Side-chain replacements in a nanobody directed at an Imm33 domain protein

The target is an immunity protein Imm33 domain-containing protein from Pseudomonadota, with the sequence: MLNPKIFSLPEEELPVKDVPQGYAIVSDQVAKEGMPIRFLYREEPDAAFPPDSGWRMFSGFEDDDYADNADNFHFYSLQRMANYQPAIAKLLHSPTGSVFEQDLHQPDFVAVSDWEIPQE

The starting binder is a nanobody (VHH), with the sequence: EVQLQESGGGLVQAGGSLRLSCAASGRSSITGLVGWFRQAPGKEREFVAEIRSLFSRTYYADSVKGRFTISRDNAKNTVYLQMNSLKPEDTAVYYCAAFNPEQEEWAYWGQGTQVTVSS

Here is the predicted structure of the unmutated complex.
């Protein structure tokens, strides 16, 4: 079942407005199970889906088998995801290649420099 | 439920090395975040290091950064703590723990393994 906080309002009524257009690929741990986003990165958009922003969003608790299963990930608008979790809204303006993480030991997202976006 | 079993503790001289192991059994989603803690006599339990299954992300307490390395062997469902340049103040019982994201707490704990560093 979808996380009701993501779809609590019509898109035009969502209060966080300064958000880029497009869609992110989001882990079902976030979008269905209601976990916060704790890891996100922006890669090259999927050419097969032109509205794709390149953003990929994770709870941080996905194991390798979960993360390798495409059925566990779905597209959601950046507008909805930024309203679900306003702390990411400013990050969504970041360019392709950006990586951010919020670990358990601090409240803020920080840029990640010791990890590289996986290649297809 | 997750069950955790530490091994690899012992007596070592200052400057030496040890590798601790934490073997986990149970559901893989519960082991998505595993950490090491330690407790010296008369002190509160303190965080040492953690590793996430997702992209093998790690985090270390300042007191061990650069000396300890946490790693994961998914095939063996085991997490390791490589402890180098050991100091007498590293003497403690070391515990591995697994985080339960639904309860937002370290809900599963091993029995602990003693590490003693002599000067």

Residues are numbered sequentially along each chain, without an antibody numbering scheme. All structures and outcomes described here are computed, and none has been tested experimentally.

The site on the target includes the strand residues Phe39, Tyr41, Phe58 and Glu101, an acidic stretch around Phe61 that runs from Gly60 to Asp65, and loops bearing Met35, Asp103 to His105, Asp114 and Trp115. The starting binder meets it mainly through CDR2, with additions from CDR1, CDR3 and the framework. Each variant is compared with its parent, the best design up to that point.

(1) With Gly32 changed to Phe in CDR1, the binder is predicted to bind more weakly than the parent. The glycine only grazes target Phe61, whereas the new ring packs against it. However, binder Phe55 loses target Phe58 and binder Asn74 loses its hydrogen bond to target Asp64, suggesting that the added bulk disturbs the fit elsewhere.

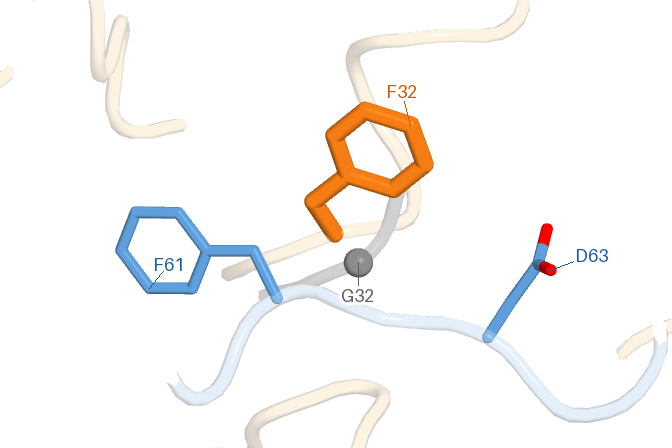
Gly32 to Phe beside target Phe61 and Asp63, with the old side chain gray, the new one orange and target residues blue. Throughout, dashed lines are the polar contacts of just the one model drawn; the text goes by what most predictions agree on, which may be fewer bonds.

(2) As a result of Leu54 to Arg in CDR2 and Pro101 to Tyr in CDR3, much predicted affinity is lost. In the parent, the leucine lies against target Phe58, Gly60 and Glu62, and the proline against target Met35 and Phe61. The variant cannot be placed reliably on the target. Both replacements put larger, more polar groups into existing packing, and either could be responsible.

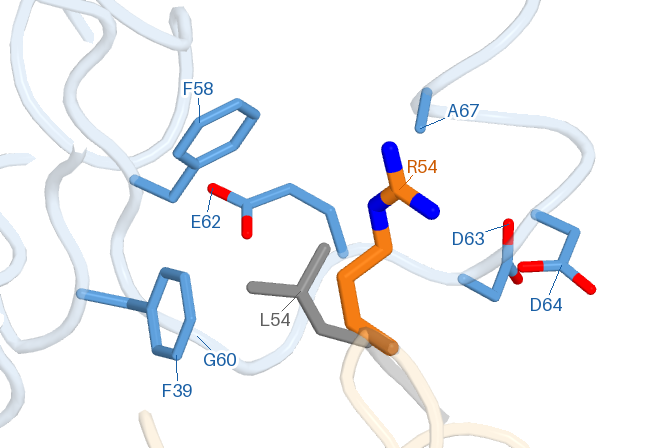
Leu54 to Arg, with target Phe58, Gly60, Glu62 and neighboring residues.

(3) Tyr59 to Phe in CDR2 improves predicted binding. Both rings pack against target Asp103 and His105, so the contacts do not explain the gain. The tyrosine hydroxyl makes no hydrogen bond to the target, and removing it may spare the cost of shielding a polar group from water. This variant becomes the parent.

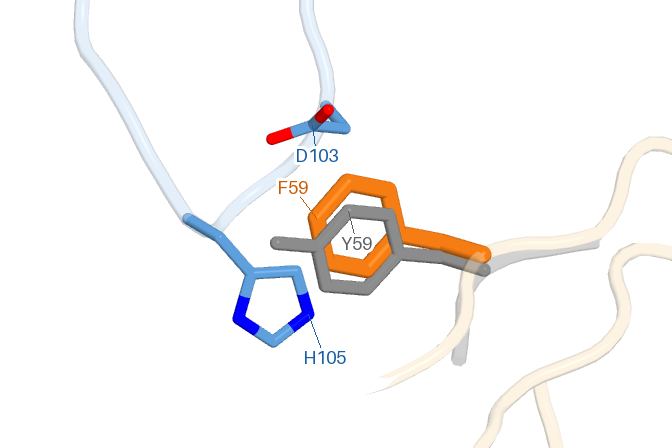
Tyr59 to Phe, with target Asp103 and His105.

(4) Phe55 to Tyr and Phe59 to Trp, both within CDR2, strongly disfavor binding in the prediction. Binder Phe55 sits among target Phe39, Tyr41, Phe58 and Trp115, of which the tyrosine keeps only Phe39 and Trp115. The tryptophan hydrogen-bonds to target Asp103 and reaches Glu101, but leaves His105. Poorer aromatic packing may contribute, although the two effects cannot be separated here.

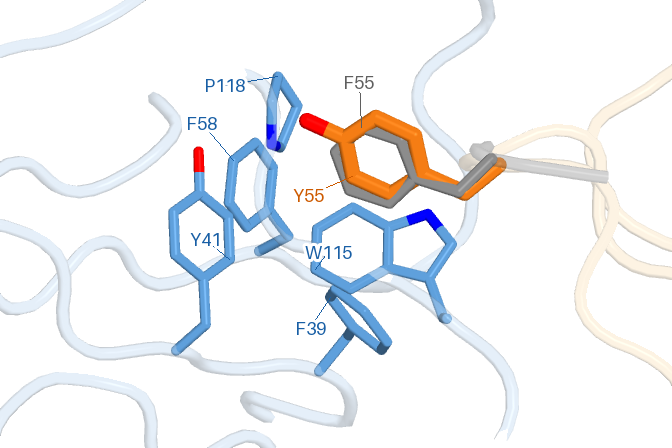
Phe55 to Tyr, with target Phe39, Tyr41, Phe58 and Trp115.

(5) For Leu33 to Gln in CDR1 with Phe55 to Val, modelled binding deteriorates sharply, and no dependable arrangement of the complex emerges. Glutamine brings a polar amide to where leucine meets target Phe61 and Leu104, while valine is probably too short to span the target's aromatic cluster. Either change could undermine the hydrophobic packing.

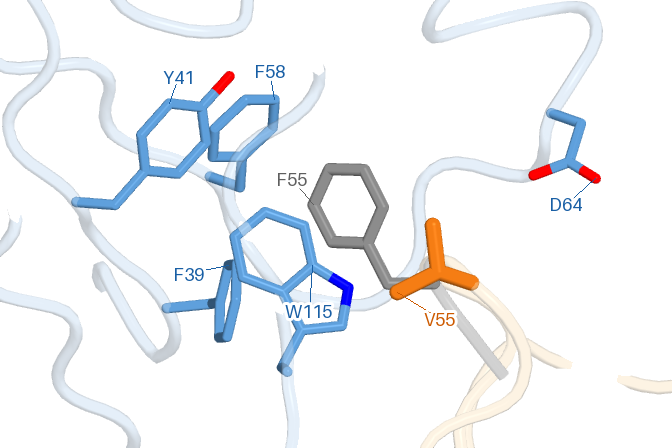
Phe55 to Val, with target Phe39, Tyr41, Phe58 and Trp115.

(6) The variant carrying Glu50 to Leu in CDR2 is expected to bind less strongly than the parent. The glutamate hydrogen-bonds to target His105, which leucine cannot do, and the new side chain merely brushes target Leu104. Binder Phe59 also loses target Asp103. A polar interaction seems to be surrendered for little packing in return.

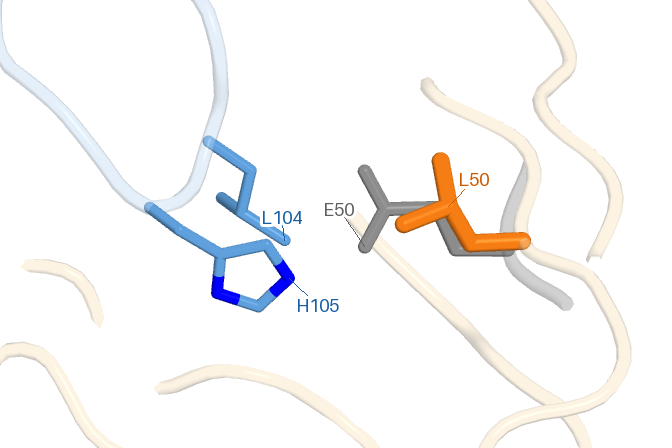
Glu50 to Leu, with target Leu104 and His105.

(7) Following Ile30 to Gly and Leu33 to Ala in CDR1, predicted affinity is gained. Position 30 has no persistent target contact in either form, and the alanine keeps target Phe61 while releasing Leu104. Binder Glu50 trades its bond to target His105 for packing on that leucine, and binder Arg52 bonds to the backbone of target Gln102. A less bulky CDR1 may let the binder settle better, though neither replacement can be credited alone. Both are carried forward.

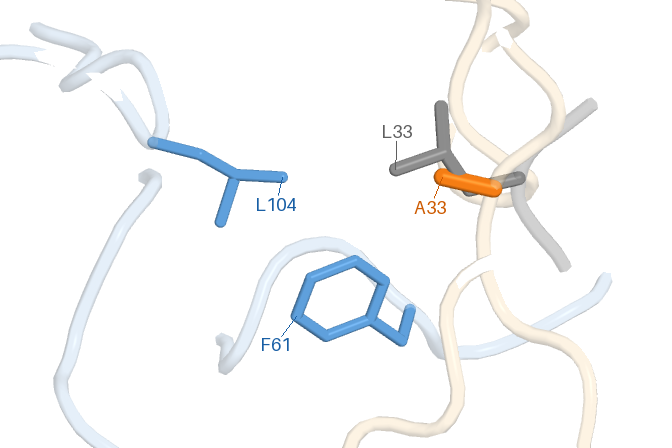
Leu33 to Ala, with target Phe61 and Leu104.

(8) Glu50 to Ala, combined with Phe99 to Glu in CDR3, weakens predicted binding. The alanine hardly reaches target Leu104, against which Glu50 packs. The new glutamate hydrogen-bonds to target His105 but gives up the phenylalanine's contacts with target Phe61 and Leu104, and binder Ala33 also leaves Phe61. The added bond apparently does not repay the lost packing.

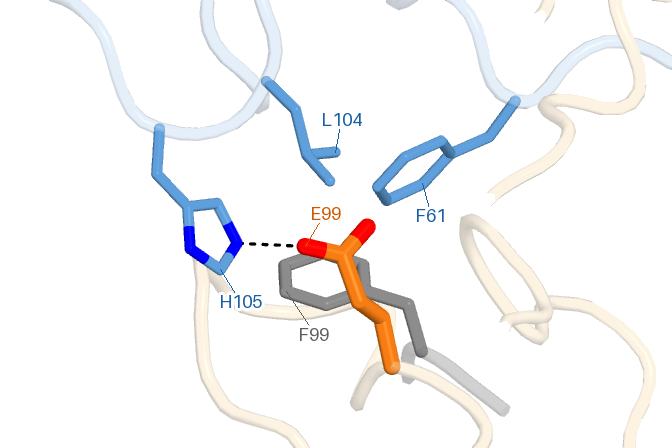
Phe99 to Glu, with target Phe61, Leu104 and His105.

(9) Within CDR2, Ser53 to Asn and Phe55 to Ile are computed to disfavor binding heavily. In the parent, the serine rests against target Asp63 and the phenylalanine against target Phe39 and Trp115. The variant has no trustworthy binding mode. As with valine, a branched aliphatic group may substitute poorly for a flat ring, but the asparagine could share the blame.

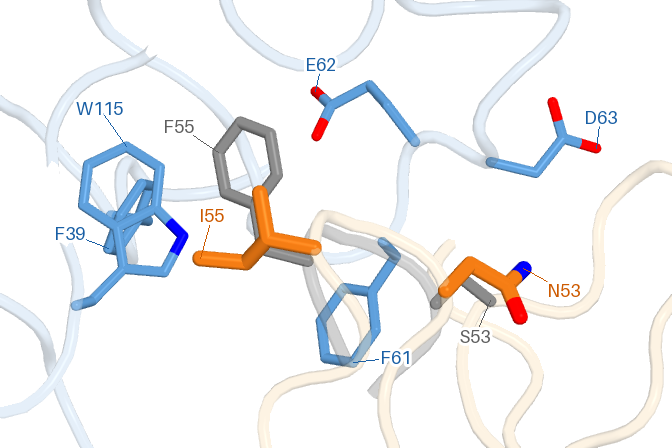
Ser53 to Asn and Phe55 to Ile, with target Phe39, Asp63, Trp115 and nearby residues.

(10) For Asn100 to Thr with Glu104 to Leu, both in CDR3, modelled binding improves over the parent. Position 100 makes no lasting target contact before or after. Binder residue 104 exchanges a salt bridge with target Arg38 for hydrophobic packing on target Met35. The binder also shifts, and in CDR1 Ser29 now hydrogen-bonds to target Asp65 and the Gly30 backbone to target Asp63. The gain may owe as much to this repositioning as to either side chain. The pair is retained in the new parent.

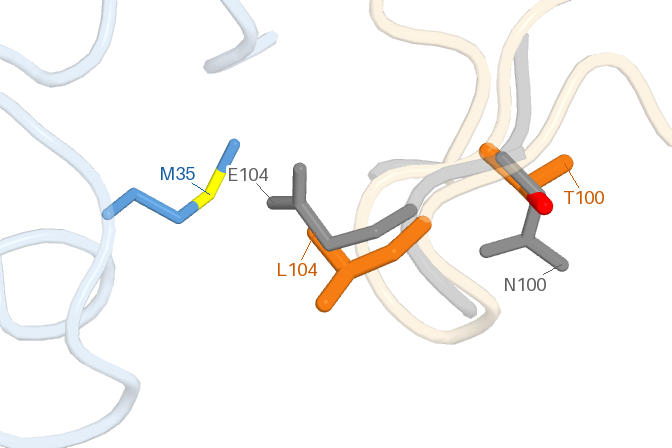
Glu104 to Leu and Asn100 to Thr, with target Met35 and the old binder laid onto the new pose.

(11) With Phe59 to Met and Phe99 to Ile, the binder is predicted to bind more weakly than the parent. The methionine keeps target Glu101 but exchanges Leu104 for Asp103, while the isoleucine still meets target Phe61. The CDR1 bonds to target Asp63 and Asp65 disappear. Hydrophobicity alone seems insufficient to replace at least one of these rings.

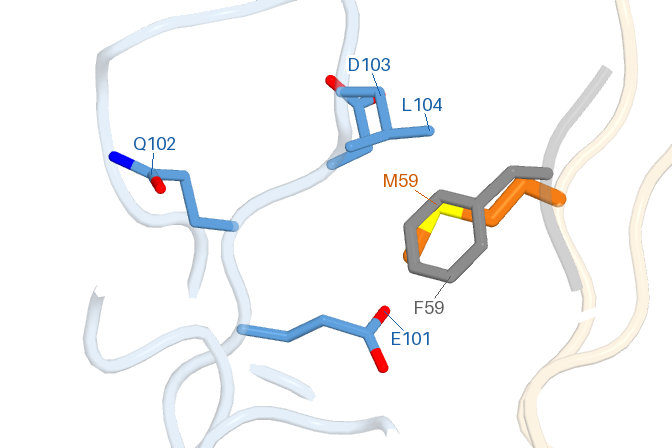
Phe59 to Met, with target Glu101, Asp103 and Leu104.

(12) As a result of Ser28 to Gln in CDR1 and Arg57 to Phe in CDR2, predicted affinity falls steeply, leaving the binder's position uncertain. The serine scarcely contacts target Asp63, whereas the arginine packs on target Phe39 and forms salt bridges with Glu101 and Asp114. Losing that charge pairing is the likelier cause, although it is not tested alone.

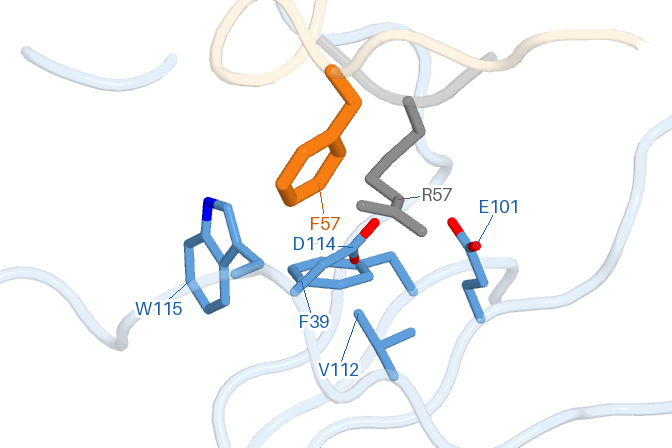
Arg57 to Phe, with target Phe39, Glu101 and Asp114.

(13) Gly30 to Pro and Gly32 to Asn greatly weaken predicted binding. The Gly30 backbone bond to target Asp63 is lost, as is the bond from binder Ser29 to target Asp65. The asparagine only skims target Phe61. Proline lacks a backbone NH, and both replacements restrict the shapes that glycine allows, which may keep CDR1 from following the acidic stretch.

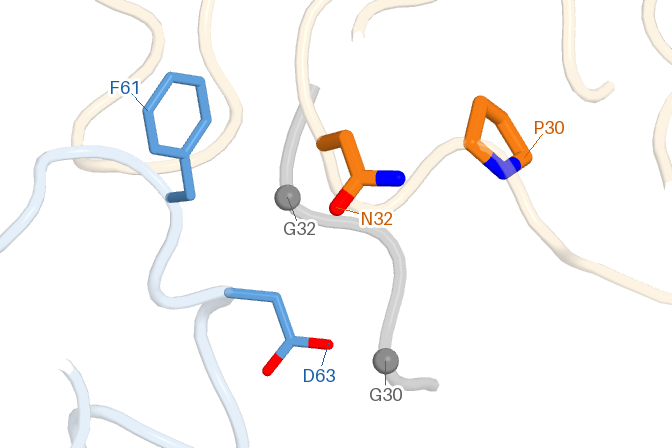
Gly32 to Asn and Gly30 to Pro, with target Phe61 and Asp63.

(14) Phe55 to Tyr, made alone within CDR2, disfavors binding in the prediction. The ring keeps target Phe39 and Trp115 but loses Phe58, as in variant 4, and binder Leu54 no longer packs on target Glu62. The only chemical difference is a hydroxyl, which suggests that the aromatic cluster accommodates a polar tip poorly.

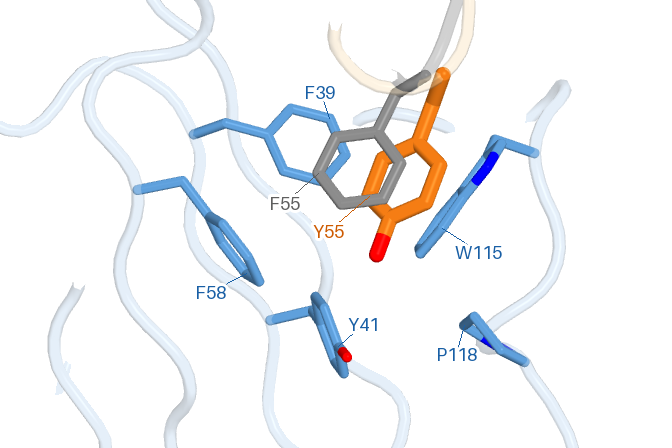
Phe55 to Tyr, with target Phe39, Phe58 and Trp115.

(15) For Gly32 to Lys with Arg57 to Lys, modelled binding deteriorates severely, and no credible complex is obtained. Lysine preserves the charge at position 57 but lacks the broad guanidinium group with which arginine engages target Glu101 and Asp114. At position 32, it brings a long chain to where glycine lies close to target Gly60, Phe61 and Glu62. Either change may account for the result.

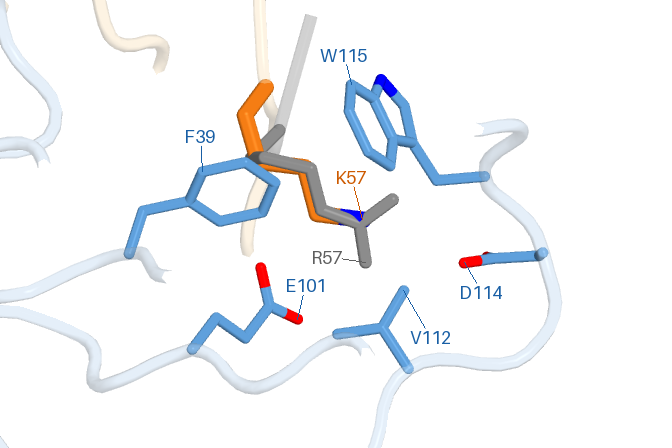
Arg57 to Lys, with target Phe39, Glu101 and Asp114.

(16) The variant carrying Gly30 to Lys and Ser53 to Tyr is expected to bind less strongly than the parent. Despite its complementary charge, the lysine makes only glancing contact with target Asp63, and the backbone bond is lost. The tyrosine gives up the serine's packing on Asp63 and just brushes target Asp64, while binder Leu54 loses both aspartates. Larger residues appear to hinder a close approach here.

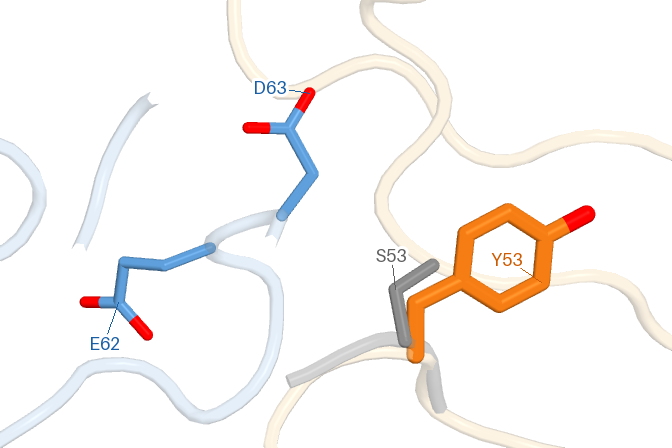
Ser53 to Tyr, with target Glu62 and Asp63.

(17) Following Ser28 to Ala and Phe59 to Ser, predicted affinity is lost. Position 28 gives up only a marginal contact with target Asp63. The new serine hydrogen-bonds to target Asp103 but abandons the ring's packing on Glu101 and Leu104. The binder shifts and sheds its CDR1 bonds to target Asp63 and Asp65, plausibly because the ring helps to hold its orientation.

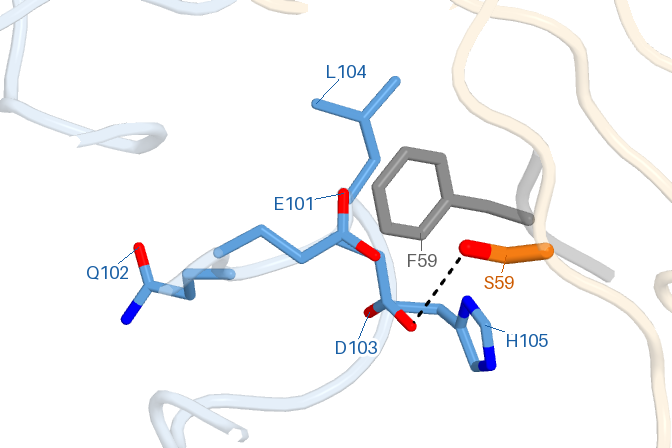
Phe59 to Ser, with target Glu101, Asp103 and Leu104.

(18) Phe59 to His markedly weakens predicted binding. The histidine hydrogen-bonds to target Glu101 and packs on Asp103, but loses target Leu104, as does framework Phe47 of the binder. The CDR1 bonds to target Asp63 and Asp65 again vanish. Together with the other variants at position 59, this suggests that a nonpolar ring is worth more than a hydrogen bond to the nearby carboxylates.

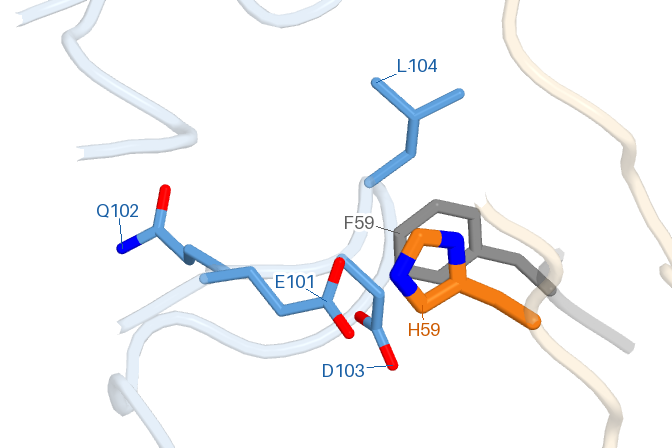
Phe59 to His, with target Glu101, Asp103 and Leu104.

(19) Ala33 to Met within CDR1 is computed to disfavor binding strongly. Both residues pack on target Phe61, so the longer chain gains no new partner. Meanwhile, binder Ser29 and Gly30 lose their bonds to the target, and binder Phe47 leaves target Leu104. Extra bulk probably displaces the binder, consistent with the gain when Leu33 is shortened in variant 7.

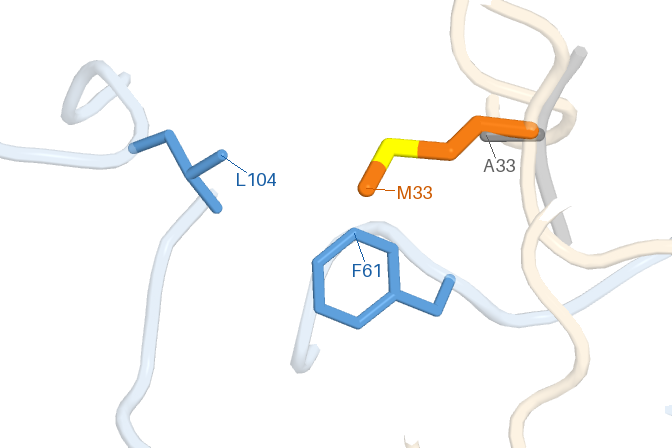
Ala33 to Met, with target Phe61 and Leu104.

The best design overall is variant 10, which carries Ile30 to Gly, Leu33 to Ala, Tyr59 to Phe, Asn100 to Thr and Glu104 to Leu. It is predicted to bind far better than the starting design, and its interface is modelled with confidence.

Its sequence is: EVQLQESGGGLVQAGGSLRLSCAASGRSSGTGAVGWFRQAPGKEREFVAEIRSLFSRTFYADSVKGRFTISRDNAKNTVYLQMNSLKPEDTAVYYCAAFTPEQLEWAYWGQGTQVTVSS

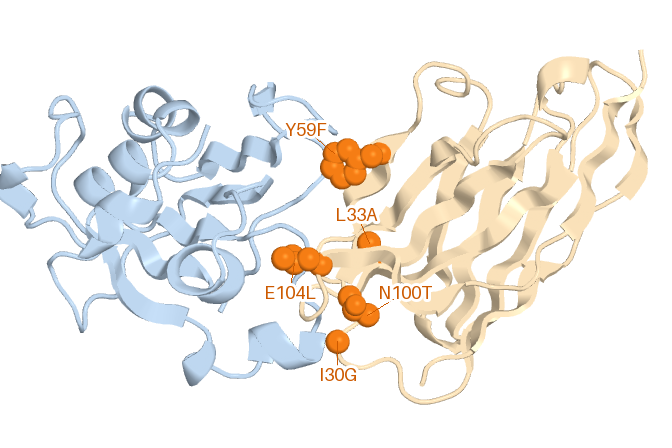
The final complex, with the target pale blue, the binder pale orange and side chains that differ from the start as orange spheres.

The predictions favor an interface centered on the binder's CDR2. Phenylalanine is preferred at position 55, against target Phe39, Phe58 and Trp115, and at position 59, against target Glu101 and Leu104. Binder Leu54 packs from target Phe58 to the acidic stretch and pairs its backbone with Glu62, while binder Arg57 bridges target Glu101 and Asp114. The case for these last two, and for keeping binder Ser53 small, rests on paired replacements. At binder position 50, glutamate fares better than leucine.

Around this core, the predictions favor a compact CDR1, with glycine at positions 30 and 32 and alanine at 33, so that binder Ser29 and Gly30 can reach target Asp65 and Asp63. In CDR3, they favor nonpolar side chains, with binder Phe99 and Pro101 on target Phe61 and binder Leu104 on target Met35, although none is tested alone. They argue against added bulk in CDR1, polar or aliphatic substitutes for the CDR2 rings, and giving up nonpolar packing for an isolated hydrogen bond.